# Designing a minibinder for a DUF427 domain-containing protein

The target is a DUF427 domain-containing protein from Halomonadaceae.

Target sequence: MPQAPRITLHPVSQRMQVHVDGKLLVEVIKSTQTLELRETGYPPRHYFPRKDVRMDLLNTSETTTHCPFKGHTVYFSLGERRDIAWSYEQPIEGMETIAGRVAFGGDSVKVQVLNE

Starting binder: QSLAEIIEDMKKYYEKYYKKYYKKSKAEEILNDFEKEIRELEKKGEKIDEETGKELLKFVIHFYTPQ

Predicted starting complex, target first:
């Protein structure tokens, strides 16, 4: 029997950086509460506060999807690197804390946790 | 209710709630994966009803959306 995925959101306090093709798109300090999305069978996904993301370097994509368990997904691109970031602007009930935050993924994306 | 009827009902459900979010080729992938998975469940002896079909469809769509 298929079951709804167990998705949980966890505030984490870590210094982190996200680069796309060597360009710095996100830097958060330890006092910043990044949300870590956890789902069994997947690596964790980090959702950064929008204010800490270089949104001025990103373009809104025509791509959208709809996740039955999180809500409507809008995508962002960095130049020709299409759809390397996304956001759930109006998440469904139970996922409200990810609203407006930005996550990154794809082969050109490097997410680093900095221990200092 | 037959498996074929459940599959057809779930395709209508997809059309109503999800089709607008996806290009036609992606929609075909989603529905083909859904049909493959529900037939595998039946082969394993699972009792398939409309609620099971709906939950499976959502699960398949989930794999086509980002974490």

All structures here, and all judgments of whether binding rises, falls or holds, are computed rather than measured.

## 1. K58F and Q67I

Are K58F and Q67I together favourable for predicted binding? No, they are unfavourable.

In the starting binder, K58 in helix 3 lies against target P68 and F69. The binder's last residue, Q67, rests on target Y42 and R45, and its backbone hydrogen-bonds to target Y47. The new design cannot be placed reliably on the target, and neither replacement can be blamed alone. The starting design is retained.

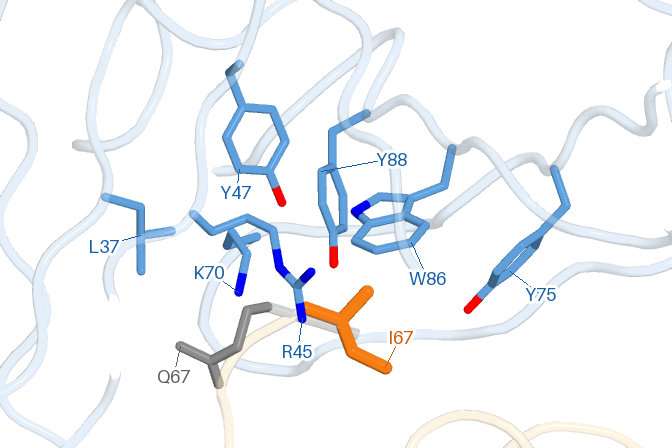
Q67I is shown near target R45, Y47 and K70, with the old side chain gray, the new one orange and target residues blue. In every panel, a dashed line is a polar contact in that particular model; the discussion ignores those that don't recur across predictions.

## 2. F59W

Does F59W strengthen or weaken the modelled complex? It strengthens it.

F59, in binder helix 3, only grazes target Q3, P5 and F69. Tryptophan settles against target P2, Q3, A4 and P5 and hydrogen-bonds to the Q3 backbone, while binder P66 gains a close contact with target Y88. Firmer contact with the target's N-terminal stretch probably helps. F59W is carried forward.

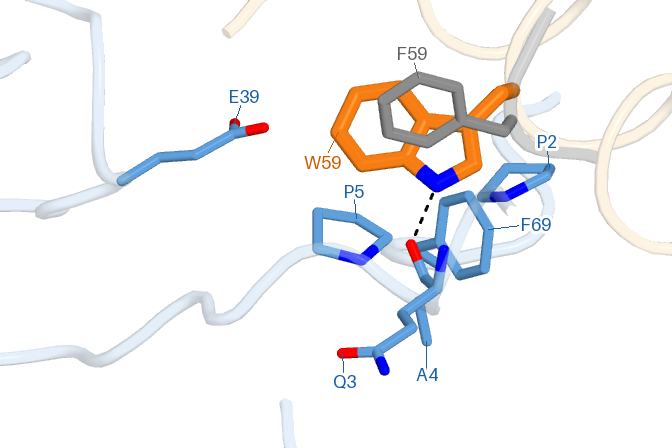
F59W is shown with target P2, Q3, A4, P5 and F69.

## 3. P66L

Is predicted binding lower or higher after P66L? Much lower than in the best design so far.

P66, in the binder's tail, nestles among target T73, Y75, W86 and Y88, and its backbone hydrogen-bonds to target K70 and Y88. With leucine, no dependable bound arrangement emerges. Proline's compact ring likely suits this aromatic pocket while holding the backbone in position for those bonds. P66 stays.

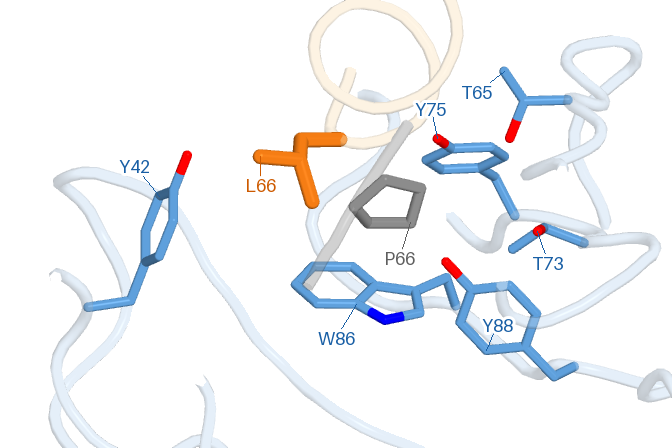
P66L is overlaid on the earlier design's pose, beside target T73, Y75, W86 and Y88.

## 4. Y21R

Is Y21R expected to favour binding? No, it is strongly unfavourable.

Y21, in binder helix 1, leans on target H66 and H72, whereas the arginine design has no trustworthy position on the target. An aromatic ring may suit these histidines better than a flexible, positively charged chain does. The replacement is dropped.

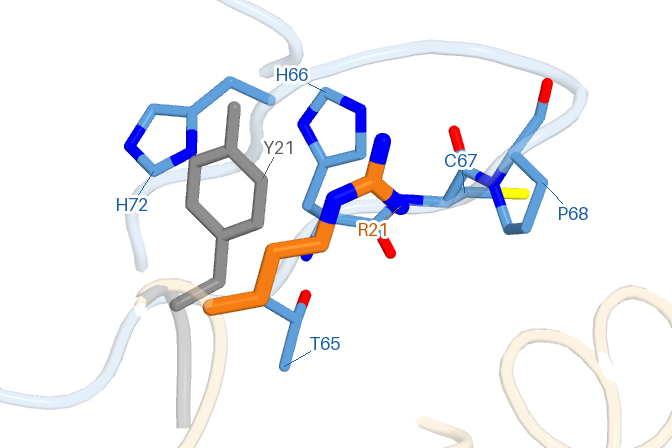
Y21R is overlaid on the earlier design's pose, near target H66 and H72.

## 5. I61D

Does I61D make the predicted complex stronger or weaker? Far weaker.

I61, in binder helix 3, makes a nonpolar contact with target P68. With aspartate, the binder's placement becomes uncertain. A plausible cause is the cost of burying a charge against a proline ring, which offers it no hydrogen bond. I61 stays.

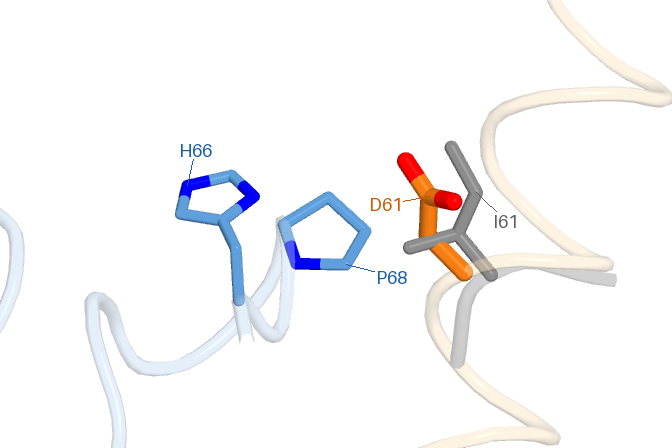
I61D is shown beside target H66 and P68.

## 6. T65S

Is computed binding lower or higher after the binder replacement T65S? Higher.

The threonine in the binder's tail touches the target's own T65 and C67. Serine keeps only the C67 contact, and binder L56 loses touch with target P2. These losses do not explain the gain, though removing a methyl group may let the tail settle more easily. T65S joins F59W in the best design so far.

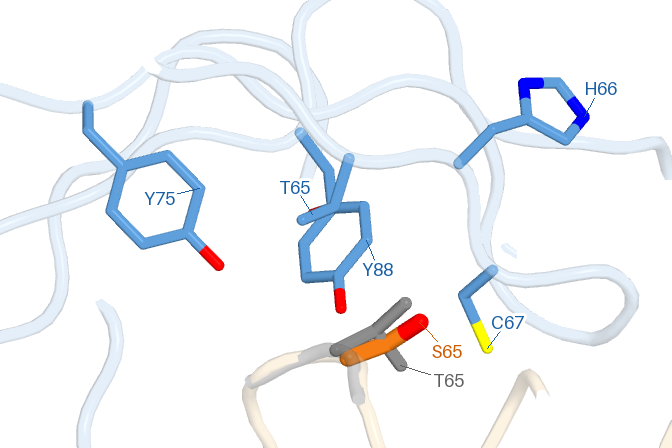
Binder T65S is shown with target T65, H66, C67, Y75 and Y88.

## 7. K58N

Is K58N a favourable change for predicted binding? It is neutral, neither helpful nor harmful.

Asparagine lies against target P68 and F69 as lysine does, and binder L56 picks up a contact with target M1. The positive charge seems dispensable beside these nonpolar residues. The best design so far keeps K58.

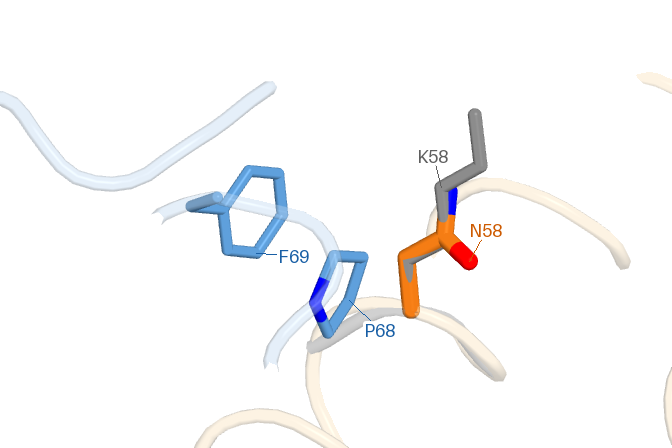
K58N is shown next to target P68 and F69.

## 8. Q67V

Does Q67V strengthen or weaken the modelled complex? It weakens it greatly.

In the best design so far, Q67 touches target L37, Y42 and R45. It also hydrogen-bonds to the backbone of target P43 and, through its own backbone, to target Y47. The valine design finds no reliable placement. Valine is shorter and has no amide, so the loss of glutamine's reach and polarity may be responsible. Q67 stays.

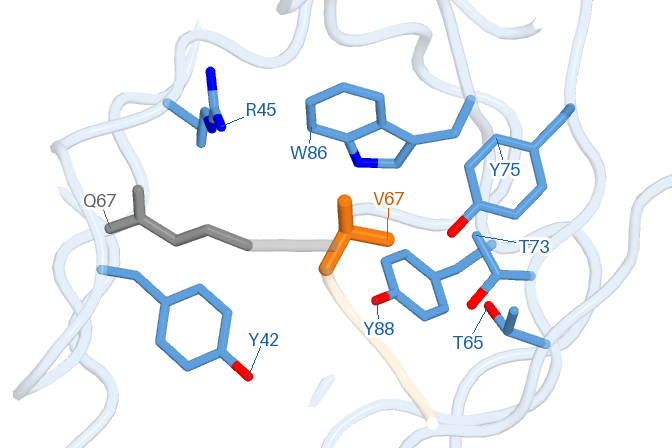
Q67V is shown with target Y42, R45, Y75, W86 and Y88.

## 9. Y14F

Does predicted binding fall or rise with Y14F? It rises.

Neither residue at this helix 1 position makes lasting contact with the target. Elsewhere, binder Q67 loses its contact with target L37 and its hydrogen bond to target P43. The contacts leave the improvement unexplained, although removing the hydroxyl might benefit the binder's own fold. Y14F is carried forward.

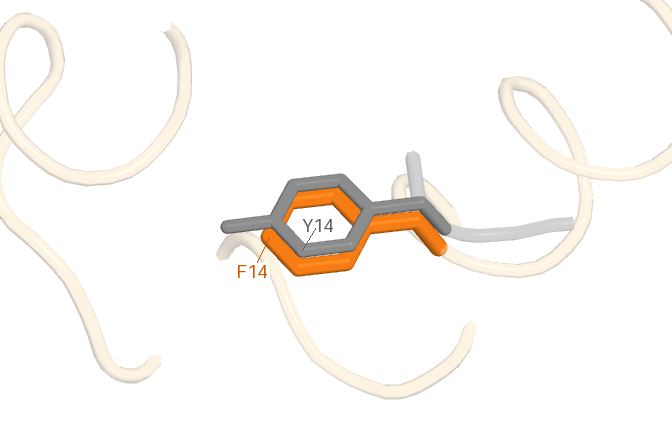
Y14F is shown with no target residue close enough to draw.

## 10. K58L

Is K58L expected to favour binding? It comes out neutral.

Leucine preserves the contacts with target P68 and F69, and binder Q67 regains its contact with target L37 and its bond to the target P43 backbone. Since lysine, asparagine and leucine fare alike, binder position 58 appears to tolerate varied chemistry. K58L is not kept.

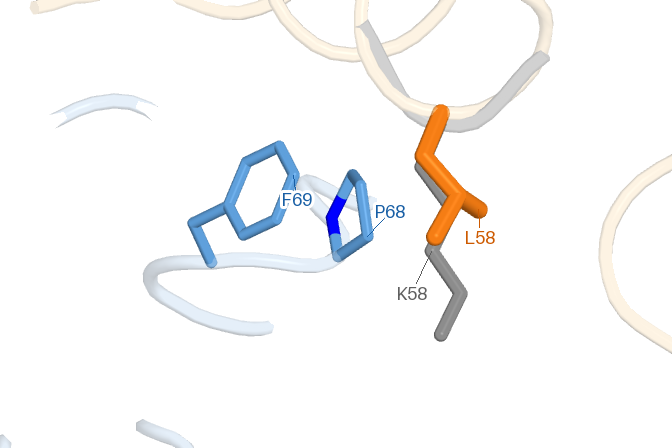
K58L is shown beside target P68 and F69.

## 11. D9E

Does D9E strengthen or weaken the computed complex? It does neither.

This replacement in binder helix 1 lengthens the side chain and keeps its negative charge. Neither version engages the target steadily, which fits the outcome. D9 remains.

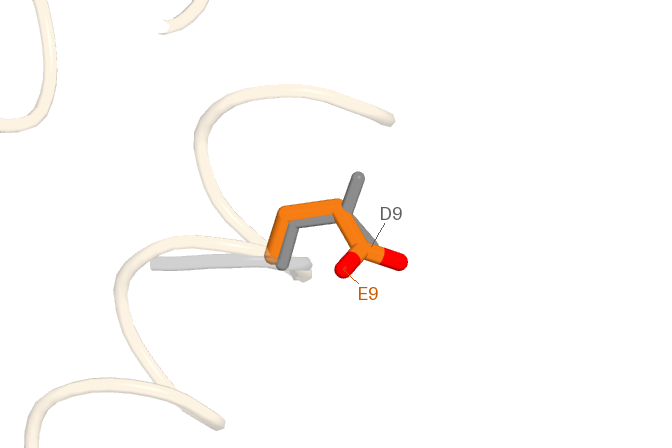
D9E is shown without target residues, as none lies close enough.

## 12. K36R

Is predicted binding lower or higher after K36R? It is essentially the same.

Lysine and arginine are both positively charged, and neither holds a contact with the target from this site in binder helix 2. The best design so far is unchanged.

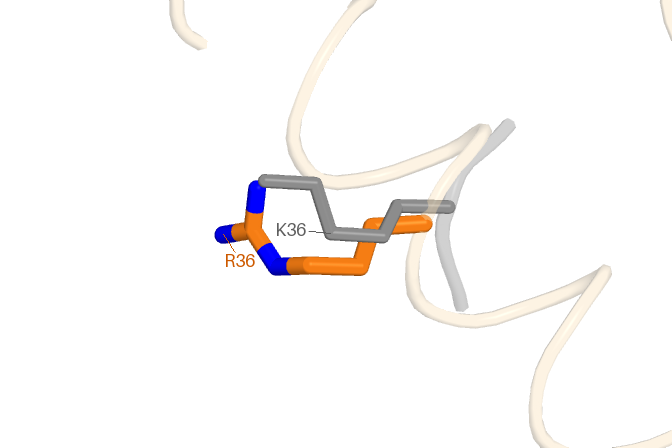
K36R is shown with no target residue within drawing range.

## 13. W59M

Is W59M favourable for modelled binding? It is neither favourable nor harmful.

In the best design so far, W59 now rests on target A4 and P5. Methionine keeps these contacts and adds target F69, while binder L56 meets target P2. A flexible nonpolar chain can apparently serve here as well as the large ring. W59 is retained.

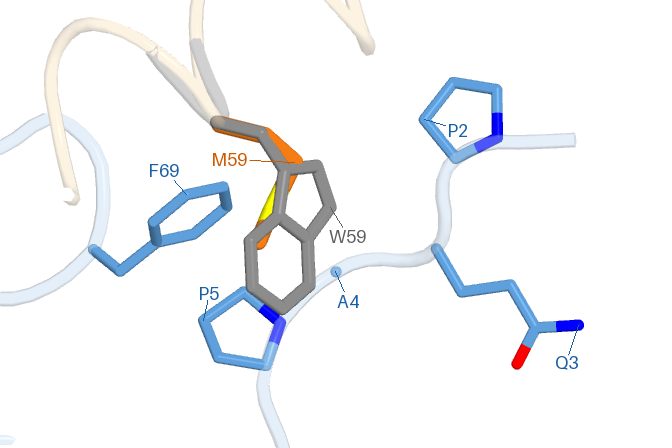
W59M is shown with target P2, Q3, A4, P5 and F69.

## 14. Q67L

Does Q67L make the predicted complex stronger or weaker? Weaker.

Both glutamine and leucine touch target Y42 and hydrogen-bond through their backbone to target Y47, so the contacts do not account for the difference. Together with Q67V, the result suggests that a polar amide suits this site better than a hydrocarbon side chain. Q67 stays.

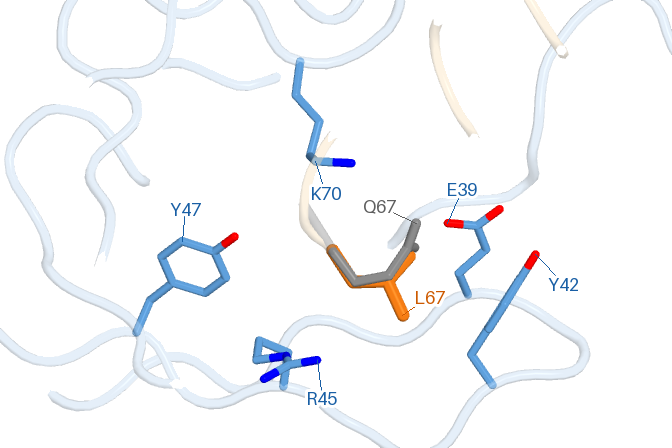
Q67L is shown among target E39, Y42, R45, Y47 and K70.

## 15. W59Y

Is computed binding lower or higher after W59Y? Neither, as it stays about level.

Tyrosine lies against target P2 instead of A4 and P5, and binder L56 also reaches P2. The target's N-terminal stretch seems to accept contact in more than one way. The best design so far keeps W59.

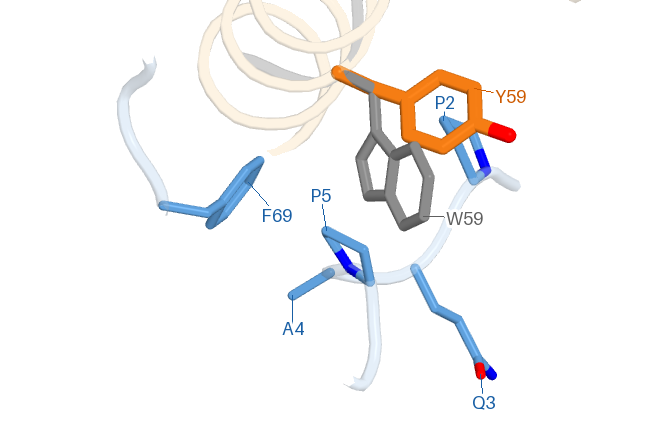
W59Y is shown alongside target P2, Q3, A4, P5 and F69.

## 16. D49T and T52S

Are D49T and T52S together favourable for predicted binding? Yes, they are.

Binder loop position 49 has no persistent target contact before or after. T52, in binder helix 3, touches target M1, and serine gives up that contact. Further along the helix, binder E55 now meets target Q3, while binder W59 reaches target M1 and hydrogen-bonds to the target P2 backbone. The gain may come from this rearrangement along the target's N-terminus, but neither replacement can be credited alone. Both are kept.

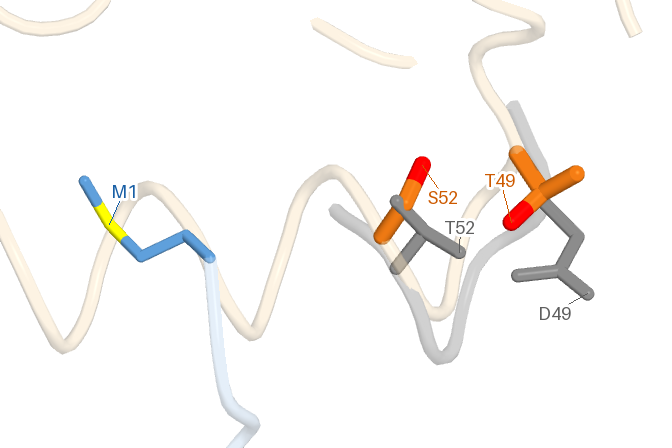
D49T and T52S are shown with target M1.

## What this target wants from a binder

The best design overall carries Y14F, D49T, T52S, F59W and T65S. It is predicted to bind far better than the starting design, and its interface is modelled with confidence.

Final binder: QSLAEIIEDMKKYFEKYYKKYYKKSKAEEILNDFEKEIRELEKKGEKITEESGKELLKWVIHFYSPQ

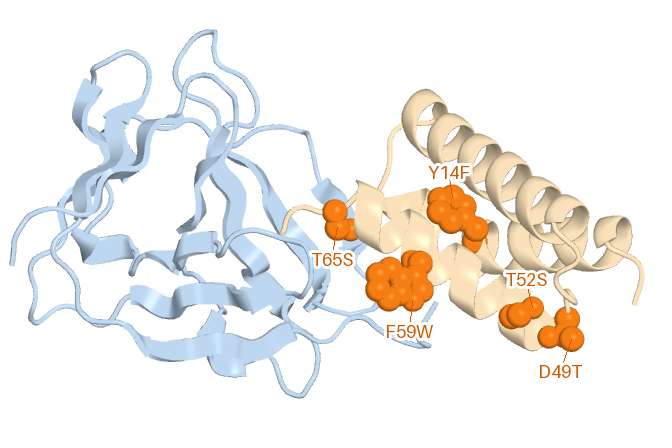
The whole final complex is shown with the target pale blue, the binder pale orange and side chains that differ from the start as orange spheres.

In the binder's tail, the predictions favour serine over threonine at 65, against target C67, and proline at 66, in the pocket lined by target T73, Y75, W86 and Y88. At binder position 67 they favour glutamine, beside target L37, Y42 and R45. The tail's backbone adds hydrogen bonds to target Y47, K70 and Y88.

On the binder's helices, they favour an aromatic side chain at 21, against target H66 and H72, and a nonpolar one at 61, against target P68. Binder position 59 does best when it lies firmly on the target's N-terminal stretch: tryptophan improves on phenylalanine, and methionine and tyrosine roughly match tryptophan. Binder position 58 accepts lysine, asparagine or leucine. Away from direct contact, Y14F and the paired D49T and T52S help, presumably indirectly.

Other binder residues contribute to the final modelled interface, though their preferences are untested. Y18 touches target H66 and P68, Y22 hydrogen-bonds to the target H66 backbone, and K23 forms a salt bridge with target E62. Binder E55 hydrogen-bonds to target Q3, and binder H62 to target E39 and K70.

The predictions argue against giving the binder arginine at 21, aspartate at 61, leucine at 66, or an aliphatic side chain such as valine or leucine at 67.